# Designing a minibinder for an HxlR family regulator

The target is an HxlR family transcriptional regulator from Bacillota.

Target sequence, possibly a single domain: MIIKPQYCQIQDALSILVGKWKPIILLYLMSEGTMRYGEFKKALVGITPKMLTSQLRDLEEEGFISRKVYPEVPPKVEYSITEYGMTLKPILVAMHDWGTKHIIRRSEM

Starting binder: MSVYEKIYEKVYEIGRERFAEIFDKRMDEDASAVLKALGVESDDYDDDDVWELFIAVEDAYDEIIDYAMR

Modelled complex:
Amino acid sequence: MIIKPQYCQIQDALSILVGKWKPIILLYLMSEGTMRYGEFKKALVGITPKMLTSQLRDLEEEGFISRKVYPEVPPKVEYSITEYGMTLKPILVAMHDWGTKHIIRRSEM
Amino acid sequence: MSVYEKIYEKVYEIGRERFAEIFDKRMDEDASAVLKALGVESDDYDDDDVWELFIAVEDAYDEIIDYAMR
């Protein structure tokens, strides 16, 4: 069987998660369940409002997270991971495990 | 009247397209800049909460504004 690199979906899959923040946002939601914009800003030290807003919108557009608005006073907006977004968990865990081992390997040169 | 009620009224008044234009131009700024452009004055608000509302209003204007103004 010949796998033609130009048709491989791994490049598209990586482009969905490329960036410093998207994997971390997903991991926080997998761990915490539901989070608000301010909680993300506190947890993701150094992220700008523009970056956080764009990352959350991208993840929502892909169907990985959902946003729920409670139009009370003061209003409450909550972000949660979707069932589809949870399908990324084994992939993110595997990436974390590999990355941890790689960094240790490097430090033991 | 709370800053949130003032925002709802002003955004309802100017409409979805005008609000989006105001907010999109100021994505590198903070909530106070957007409030100023809307003509909403308040010293008693959480910047992150207000920013969160702006995002939600831009993304789901009809759901939020129609519900809030009914």

All structures and binding outcomes here are a model's predictions rather than measurements.

## Round 1

Binder Asp28 forms a salt bridge with target Lys50, while binder Asp48 pairs with target Lys41 and rests against Tyr37 and Gly38. What happens with D28K and D48G?

Result: The variant is predicted to bind worse, so the starting design remains the parent, the best design so far. No reliable pose emerges. Lysine may repel target Lys50, while glycine removes an acid and may loosen the binder's fourth helix.

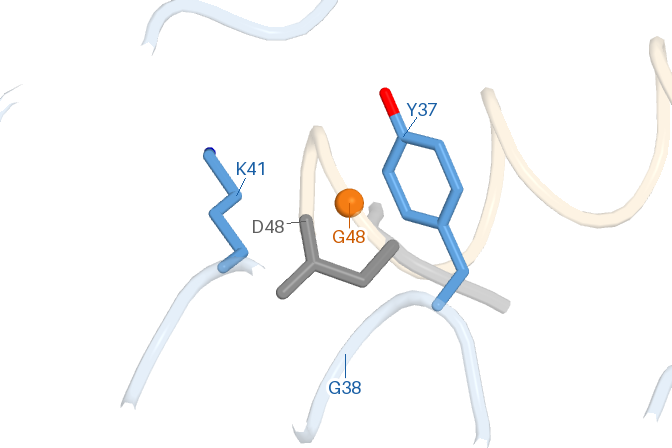
D48G beside target Tyr37, Gly38 and Lys41, with the old side chain gray, the new residue orange and target residues blue. In every panel, a dashed line is a polar contact in that particular model; the text goes by what most predictions agree on, which may be fewer bonds.

## Round 2

Binder Glu52 forms a salt bridge with target Arg36, hydrogen-bonds to the Tyr37 backbone and touches Tyr37 and Val77. Binder Leu53 meets target Pro75. How do E52S and L53I fare?

Result: The pair is predicted to be harmless but no improvement, and the parent stays. Serine still touches target Tyr37 and Val77, and isoleucine keeps Pro75. New contacts, including binder Glu5 against target Val73, may offset the lost polar bonds.

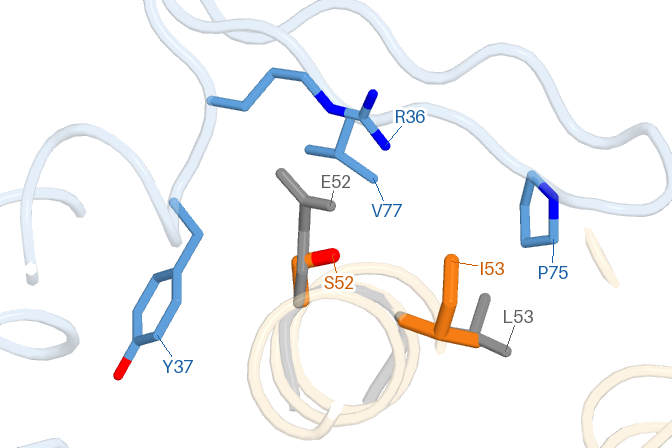
E52S and L53I with target Arg36, Tyr37, Pro75 and Val77.

## Round 3

In helix 4, binder Ile55 lies against target Tyr37 and Thr53. Binder Asp59 pairs with target Arg57 and Arg67 but sits near the like-charged Glu60. What do I55M and D59Y do?

Result: Predicted binding is about the same, and neither edit is kept. Methionine has the same partners as isoleucine, and tyrosine lies against target Arg67 and Val69. Added packing and less repulsion may balance the missing salt bridges.

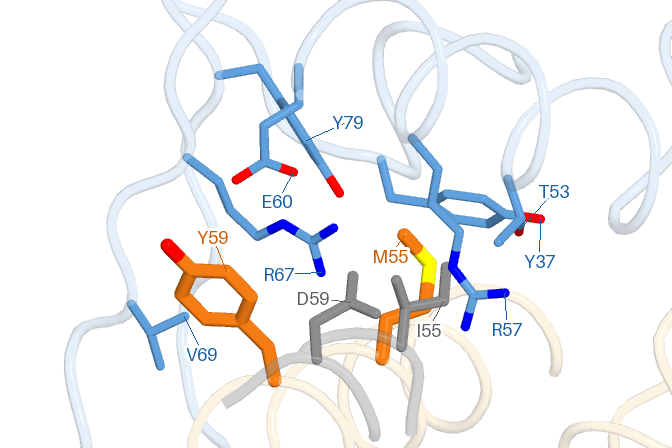
I55M and D59Y among target Tyr37, Thr53, Arg57, Glu60, Arg67 and Val69.

## Round 4

Binder Ala56 only grazes target Arg67 and Val77, and binder Tyr67, in helix 5, rests on target Pro71. What follows from A56Q and Y67I?

Result: This variant scores below the parent and is dropped. The model cannot place it with confidence. Glutamine may be too large for alanine's space, or isoleucine may cover the proline less well than a flat aromatic ring.

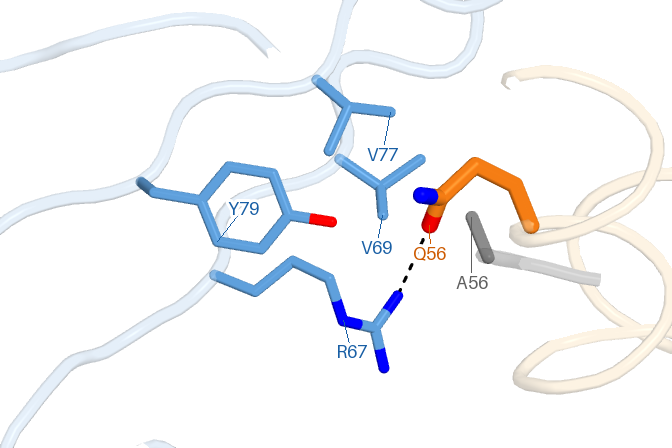
A56Q near target Arg67, Val69, Val77 and Tyr79.

## Round 5

Binder Glu52 pairs with target Arg36, while binder Ile64 and Tyr67 touch target Val69 and Pro71, respectively. How does the design respond to E52F, I64V and Y67W?

Result: Predicted binding is weaker, and the parent stands. With no dependable structure, the cause is uncertain, though the bulky new rings at binder positions 52 and 67 may be hard to accommodate.

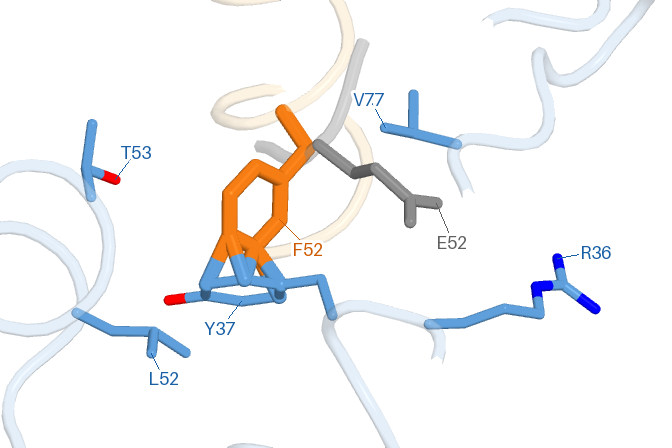
E52F with target Arg36, Tyr37 and Val77.

## Round 6

Binder Glu52 reaches target Arg36, Tyr37 and Val77, and binder Ile64 leans on target Val69. What if E52D and I64V shorten each by one carbon?

Result: The variant is predicted to bind better and becomes the parent. Binder Asp52 keeps the salt bridge to target Arg36, touches Lys76 and Val77, and hydrogen-bonds to the backbone of Val77 instead of Tyr37. Binder Val64 only brushes the target.

Elsewhere, binder Asp24 gains a salt bridge to target Lys50 and a hydrogen bond through its own backbone, while binder Asp28 and Asp48 lose their bridges to target Lys50 and Lys41. The shorter acid may seat the binder more favorably, although the two edits cannot be separated.

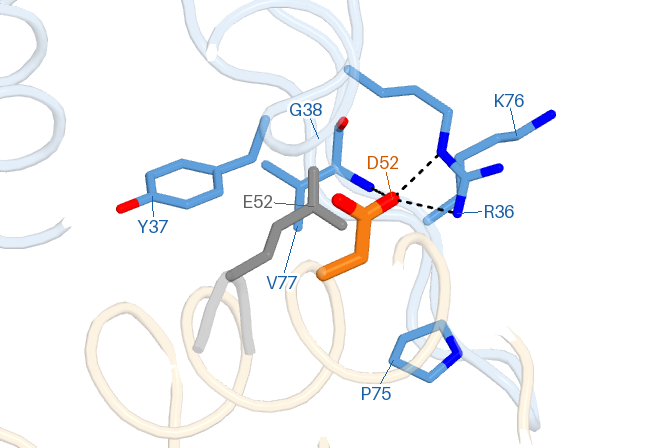
E52D among target Arg36, Tyr37, Lys76 and Val77.

## Round 7

Binder Asp24 now holds target Lys50, and binder Tyr67 spans the target loop at Pro71, Glu72 and Val73. What is the effect of D24R and Y67F?

Result: The pair is predicted to be very harmful and is discarded. No trustworthy pose is available, but putting a positive charge beside target Lys50 plausibly turns attraction into repulsion. The effect of removing the tyrosine hydroxyl is unresolved.

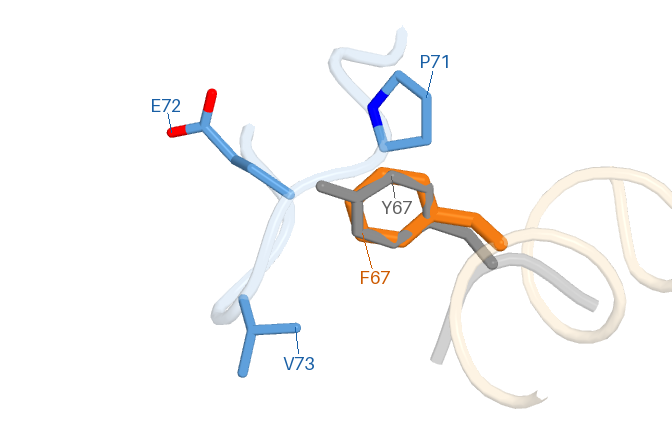
Y67F beside target Pro71, Glu72 and Val73.

## Round 8

Binder Glu5 skims target Val73, binder Phe54 has no consistent partner, and binder Tyr67 covers target Pro71 through Val73. How do E5K, F54Y and Y67F compare with the parent?

Result: They score below it and are not kept. Binder Tyr54 reaches target Tyr37, while binder Phe67 keeps target Pro71 and Glu72 but loses Val73. Binder Asp24 also loses its bonds to target Lys50, which may outweigh the new packing.

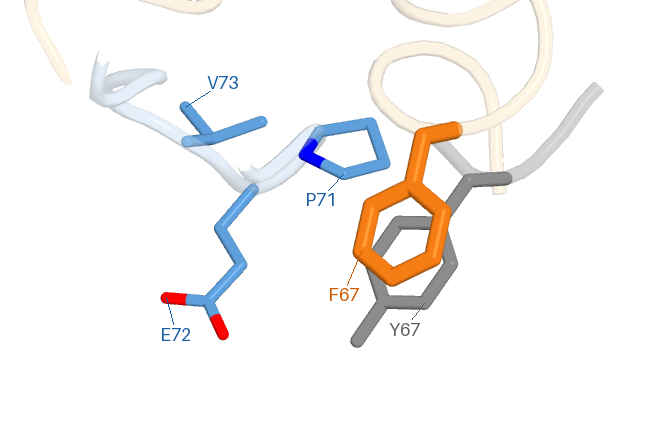
Y67F at the target loop of Pro71, Glu72 and Val73.

## Round 9

Binder Tyr8 touches target Val73 and Pro75, while binder Leu53 and Glu63 meet target Pro75 and Pro71, respectively. What comes of Y8I, L53I and E63H?

Result: Predicted binding is far weaker, so the parent is unchanged. The complex is too uncertain to read contacts from. Since L53I is tolerated in round 2, suspicion leans toward the other edits, or toward disturbing several partners of one target loop at once.

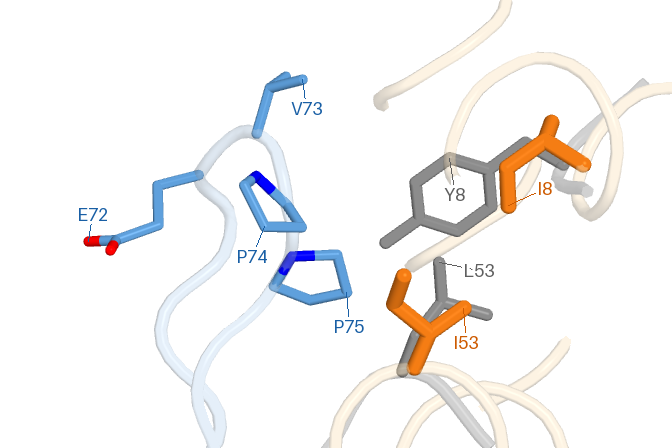
Y8I and L53I along target Glu72, Val73, Pro74 and Pro75.

## Round 10

Binder Tyr8 meets target Val73 and Pro75, and binder Tyr67 covers target Pro71 through Val73. Ala60, in a binder loop, makes no lasting contact. What happens with Y8L, A60N and Y67F?

Result: The variant scores above the parent, and all three edits carry forward. Binder Asn60 hydrogen-bonds to target Arg67 and touches Val69. Leucine keeps target Val73, and phenylalanine keeps all of the tyrosine's partners. The new amide contact may contribute, since its oxygen suits arginine's hydrogen-bond donors. The gain comes even though binder Asp24 and Asp59 lose salt bridges to target Lys50 and Arg67.

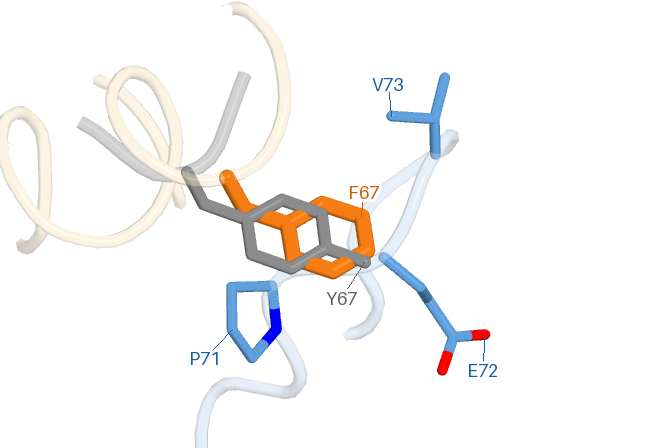
Y67F with target Pro71, Glu72 and Val73.

## Round 11

Binder Trp51 nestles against target Tyr37, Lys41 and Pro49, and binder Leu53 against target Pro75. How do W51F and L53Y fare?

Result: The design is predicted to bind much worse and is set aside. The model settles on no clear arrangement. Phenylalanine may cover too little of the surface beneath tryptophan's double ring, or tyrosine may crowd target Pro75.

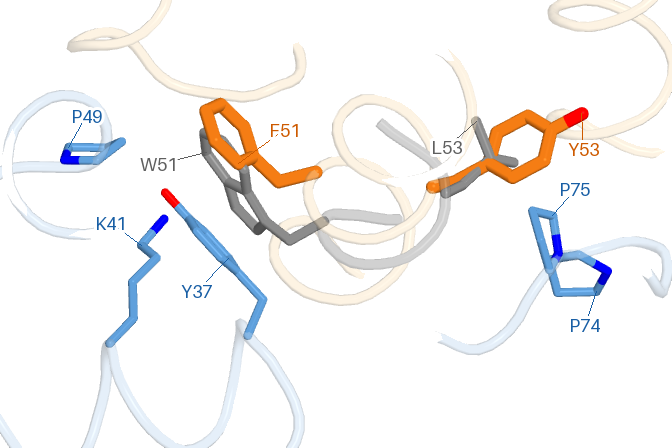
W51F and L53Y among target Tyr37, Lys41, Pro49, Pro74 and Pro75.

## Round 12

Binder Asp28 touches target Lys50 and hydrogen-bonds to its backbone. Binder Asp59 pairs with target Arg57 and lies against Arg67. What do D28W and D59Q change?

Result: The variant scores far below the parent, which stays. Tryptophan touches target Lys50 without the hydrogen bond, and the backbone of binder Asp24 releases that lysine too. Glutamine hydrogen-bonds to target Arg67 but gives up the Arg57 salt bridge. Losing polar anchors at both sites probably explains the drop.

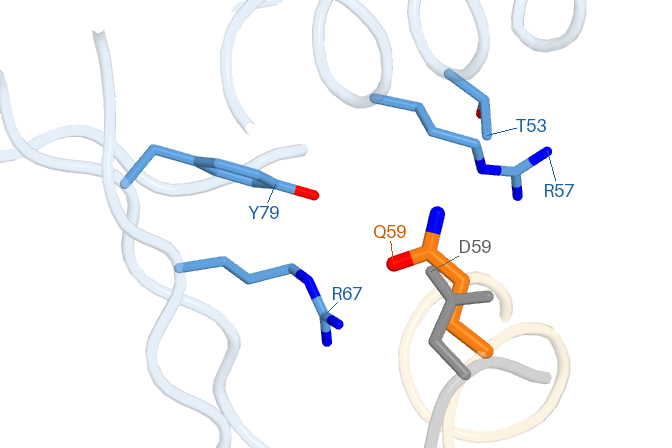
D59Q near target Thr53, Arg57, Arg67 and Tyr79.

## Round 13

Binder Asp28 bonds to the backbone of target Lys50, binder Ala56 now touches target Pro75, and binder Asn60 engages target Arg67 and Val69. What follows from D28T, A56M and N60Y?

Result: Together they are predicted to be very harmful, and none is kept. Any explanation is tentative without a credible pose, but methionine and tyrosine may overfill the interface, and the hydrogen bonds from binder positions 28 and 60 may be lost.

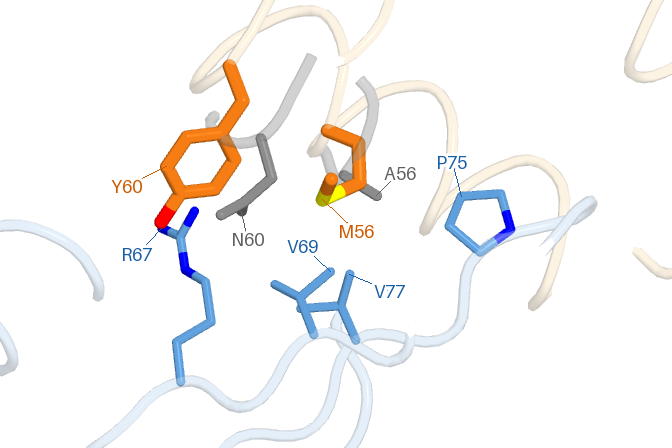
A56M and N60Y with target Arg67, Val69, Pro75 and Val77.

## Round 14

Binder Asp28 holds target Lys50, binder Asp52 bonds to target Arg36 and Val77, and binder Phe67 covers target Pro71 through Val73. What is the effect of D28E, D52A and F67Q?

Result: Predicted binding is much weaker, and the parent remains. The binder shifts on the target. Glutamate forms a salt bridge with target Lys50 but misses its backbone, alanine merely touches target Tyr37 and Val77, and glutamine retains only Pro71. The new charge pair apparently cannot replace the lost polar bonds and ring packing.

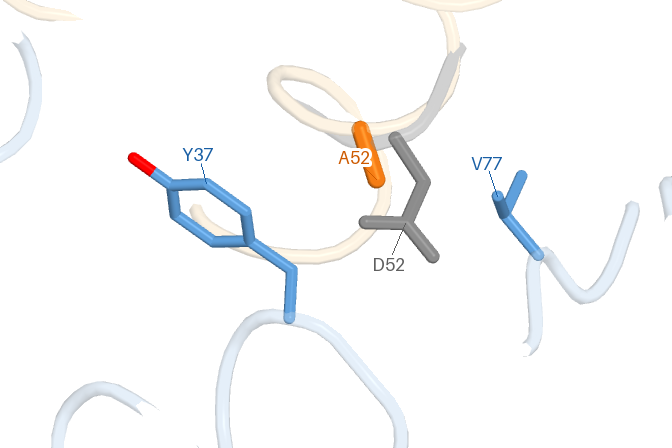
D52A near target Tyr37 and Val77, with the old binder overlaid on the new pose.

## Round 15

Binder Asp52 and Glu58 pair with target Arg36 and Arg57, respectively, and binder Phe67 lies along target Pro71 through Val73. How does the design respond to D52H, E58D and F67R?

Result: It is predicted to bind far worse, and the edits are dropped. Its placement is unresolved. Histidine may fit poorly beside target Arg36, the shorter acid may fall short of Arg57, and arginine may be a poor substitute for a nonpolar ring.

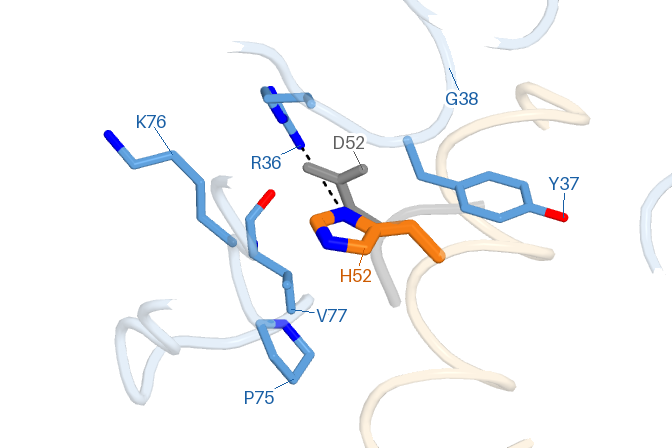
D52H among target Arg36, Tyr37, Lys76 and Val77.

## Round 16

Binder Met27 rests on target Pro49 and Lys50, binder Asp28 bonds to that lysine's backbone, and binder Glu58 pairs with target Arg57. What comes of M27S, D28Q and E58R?

Result: The set scores below the parent and is not adopted. Serine keeps only target Pro49, glutamine hardly reaches Thr48 and Pro49, and the new arginine sits near target Arg57. Charge repulsion and a looser hold on target Lys50, which also loses its hydrogen bond with binder Asp24, are likely contributors.

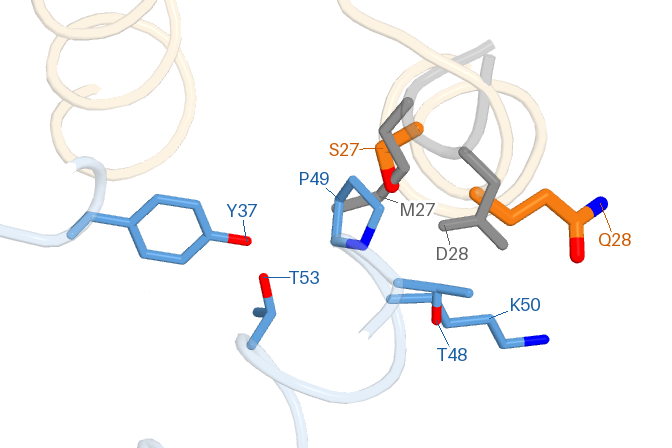
M27S and D28Q beside target Thr48, Pro49 and Lys50.

## Round 17

Binder Asp48 touches target Gly38 and now pairs with Lys42. Binder Trp51 covers target Tyr37, Lys41 and Pro49, and binder Asp52 bonds to target Arg36 and Val77. What do D48P, W51Y and D52S do?

Result: Predicted binding is far weaker, leaving the parent in place. The model finds no convincing complex. Proline may distort helix 4 just as two acids vanish and the ring shrinks. Serine at position 52 is tolerated in round 2, on an earlier parent, so it need not be the cause.

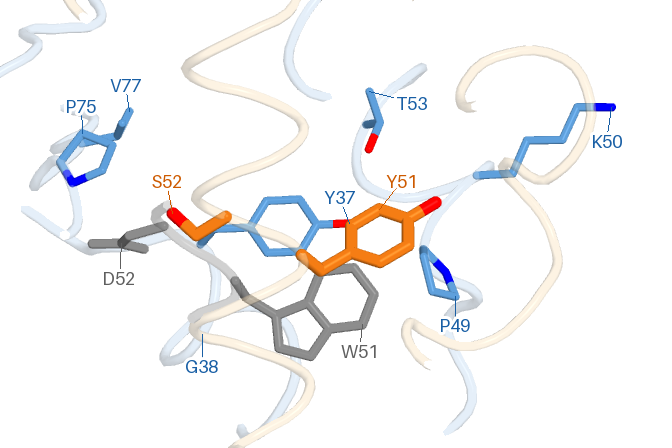
D52S and W51Y with target Tyr37, Pro49 and Val77.

## Round 18

Binder Glu5, in helix 1, lightly brushes target Val73, and Asp30, in a binder loop, has no regular target contact. What happens with E5K and D30G?

Result: The pair is predicted to be helpful and joins the parent. Lysine still only skims target Val73, and glycine gains no partner. Binder Asp24 regains its salt bridge to target Lys50, while binder Asp52 keeps its bridge to target Arg36 but no longer packs against it. The edited residues' contacts do not explain the gain, though glycine might let the loop adjust.

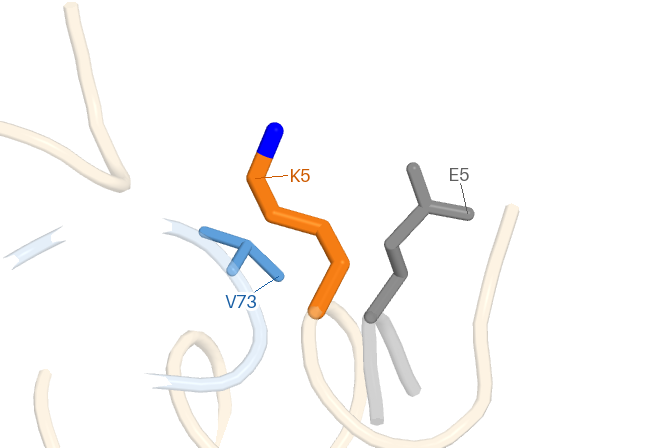
E5K near target Val73.

## Round 19

Binder Asp52 pairs with target Arg36, touches Lys76 and bonds to the Val77 backbone. Binder Val64 has only glancing contact with target Val69, Pro71 and Pro75. How do D52V and V64W fare?

Result: The variant scores far below the parent and is discarded. Valine meets target Tyr37, Pro75 and Val77, and tryptophan spreads over Val69, Pro71, Glu72 and Pro75. However, the polar bonds of binder Asp52 disappear, as do those between binder Asp24 and target Lys50. Extra nonpolar contact seems unable to make up for them.

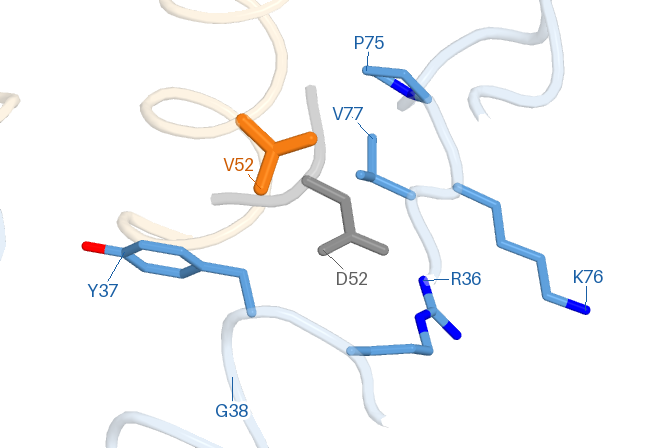
D52V among target Arg36, Tyr37, Pro75, Lys76 and Val77.

## The final design

The best design comes from round 18 and is predicted to bind far better than the start, with a confidently modelled interface. It carries E5K, Y8L, D30G, E52D, A60N, I64V and Y67F.

Final sequence: MSVYKKILEKVYEIGRERFAEIFDKRMDEGASAVLKALGVESDDYDDDDVWDLFIAVEDNYDEVIDFAMR

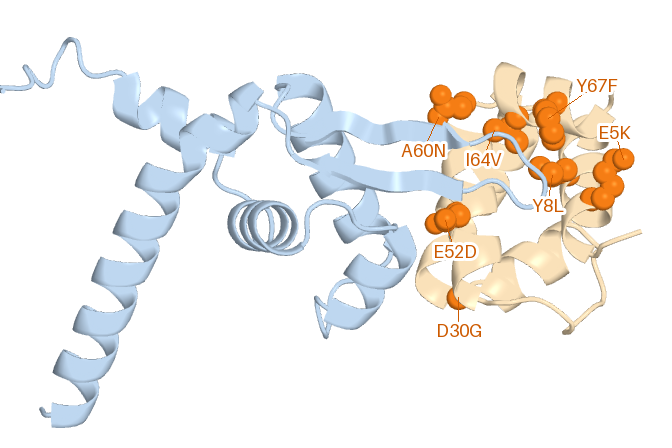
The final complex, with the target pale blue, the binder pale orange and side chains that differ from the start as orange spheres.

## What this target wants

Every round combines edits, so preferences at single positions are inferences.

The predictions favor acids on helix 4 facing the target's basic residues. Binder Asp49 and Asp52 pair with target Arg36, binder Asp48 with target Lys42, and binder Glu58 and Asp59 with target Arg57. Aspartate appears especially suited to position 52, where it also reaches the backbone of target Val77: once it is present, every variant replacing it scores far lower. Still, some salt bridges can be traded away, as rounds 2, 3 and 10 show, and the neutral binder Asn60 serves as a partner for target Arg67.

On helix 2, the predictions favor Asp24, Met27 and Asp28 around target Lys50. Every variant replacing binder Asp28 scores lower, and loss of the hydrogen bond from the Asp24 backbone repeatedly accompanies weaker predicted binding.

For packing, they favor the broad ring of binder Trp51 and a nonpolar residue at 55 against target Tyr37. The target's proline-rich loop, Pro71 through Pro75, is met by binder Tyr4, Leu8, Leu53, a small Ala56 and phenylalanine or tyrosine at 67.

The predictions argue against positive charges facing target Lys50 or Arg57, glycine or proline at binder position 48, larger side chains at 56, and nonpolar bulk gained at the expense of the polar bonds at 28 and 52.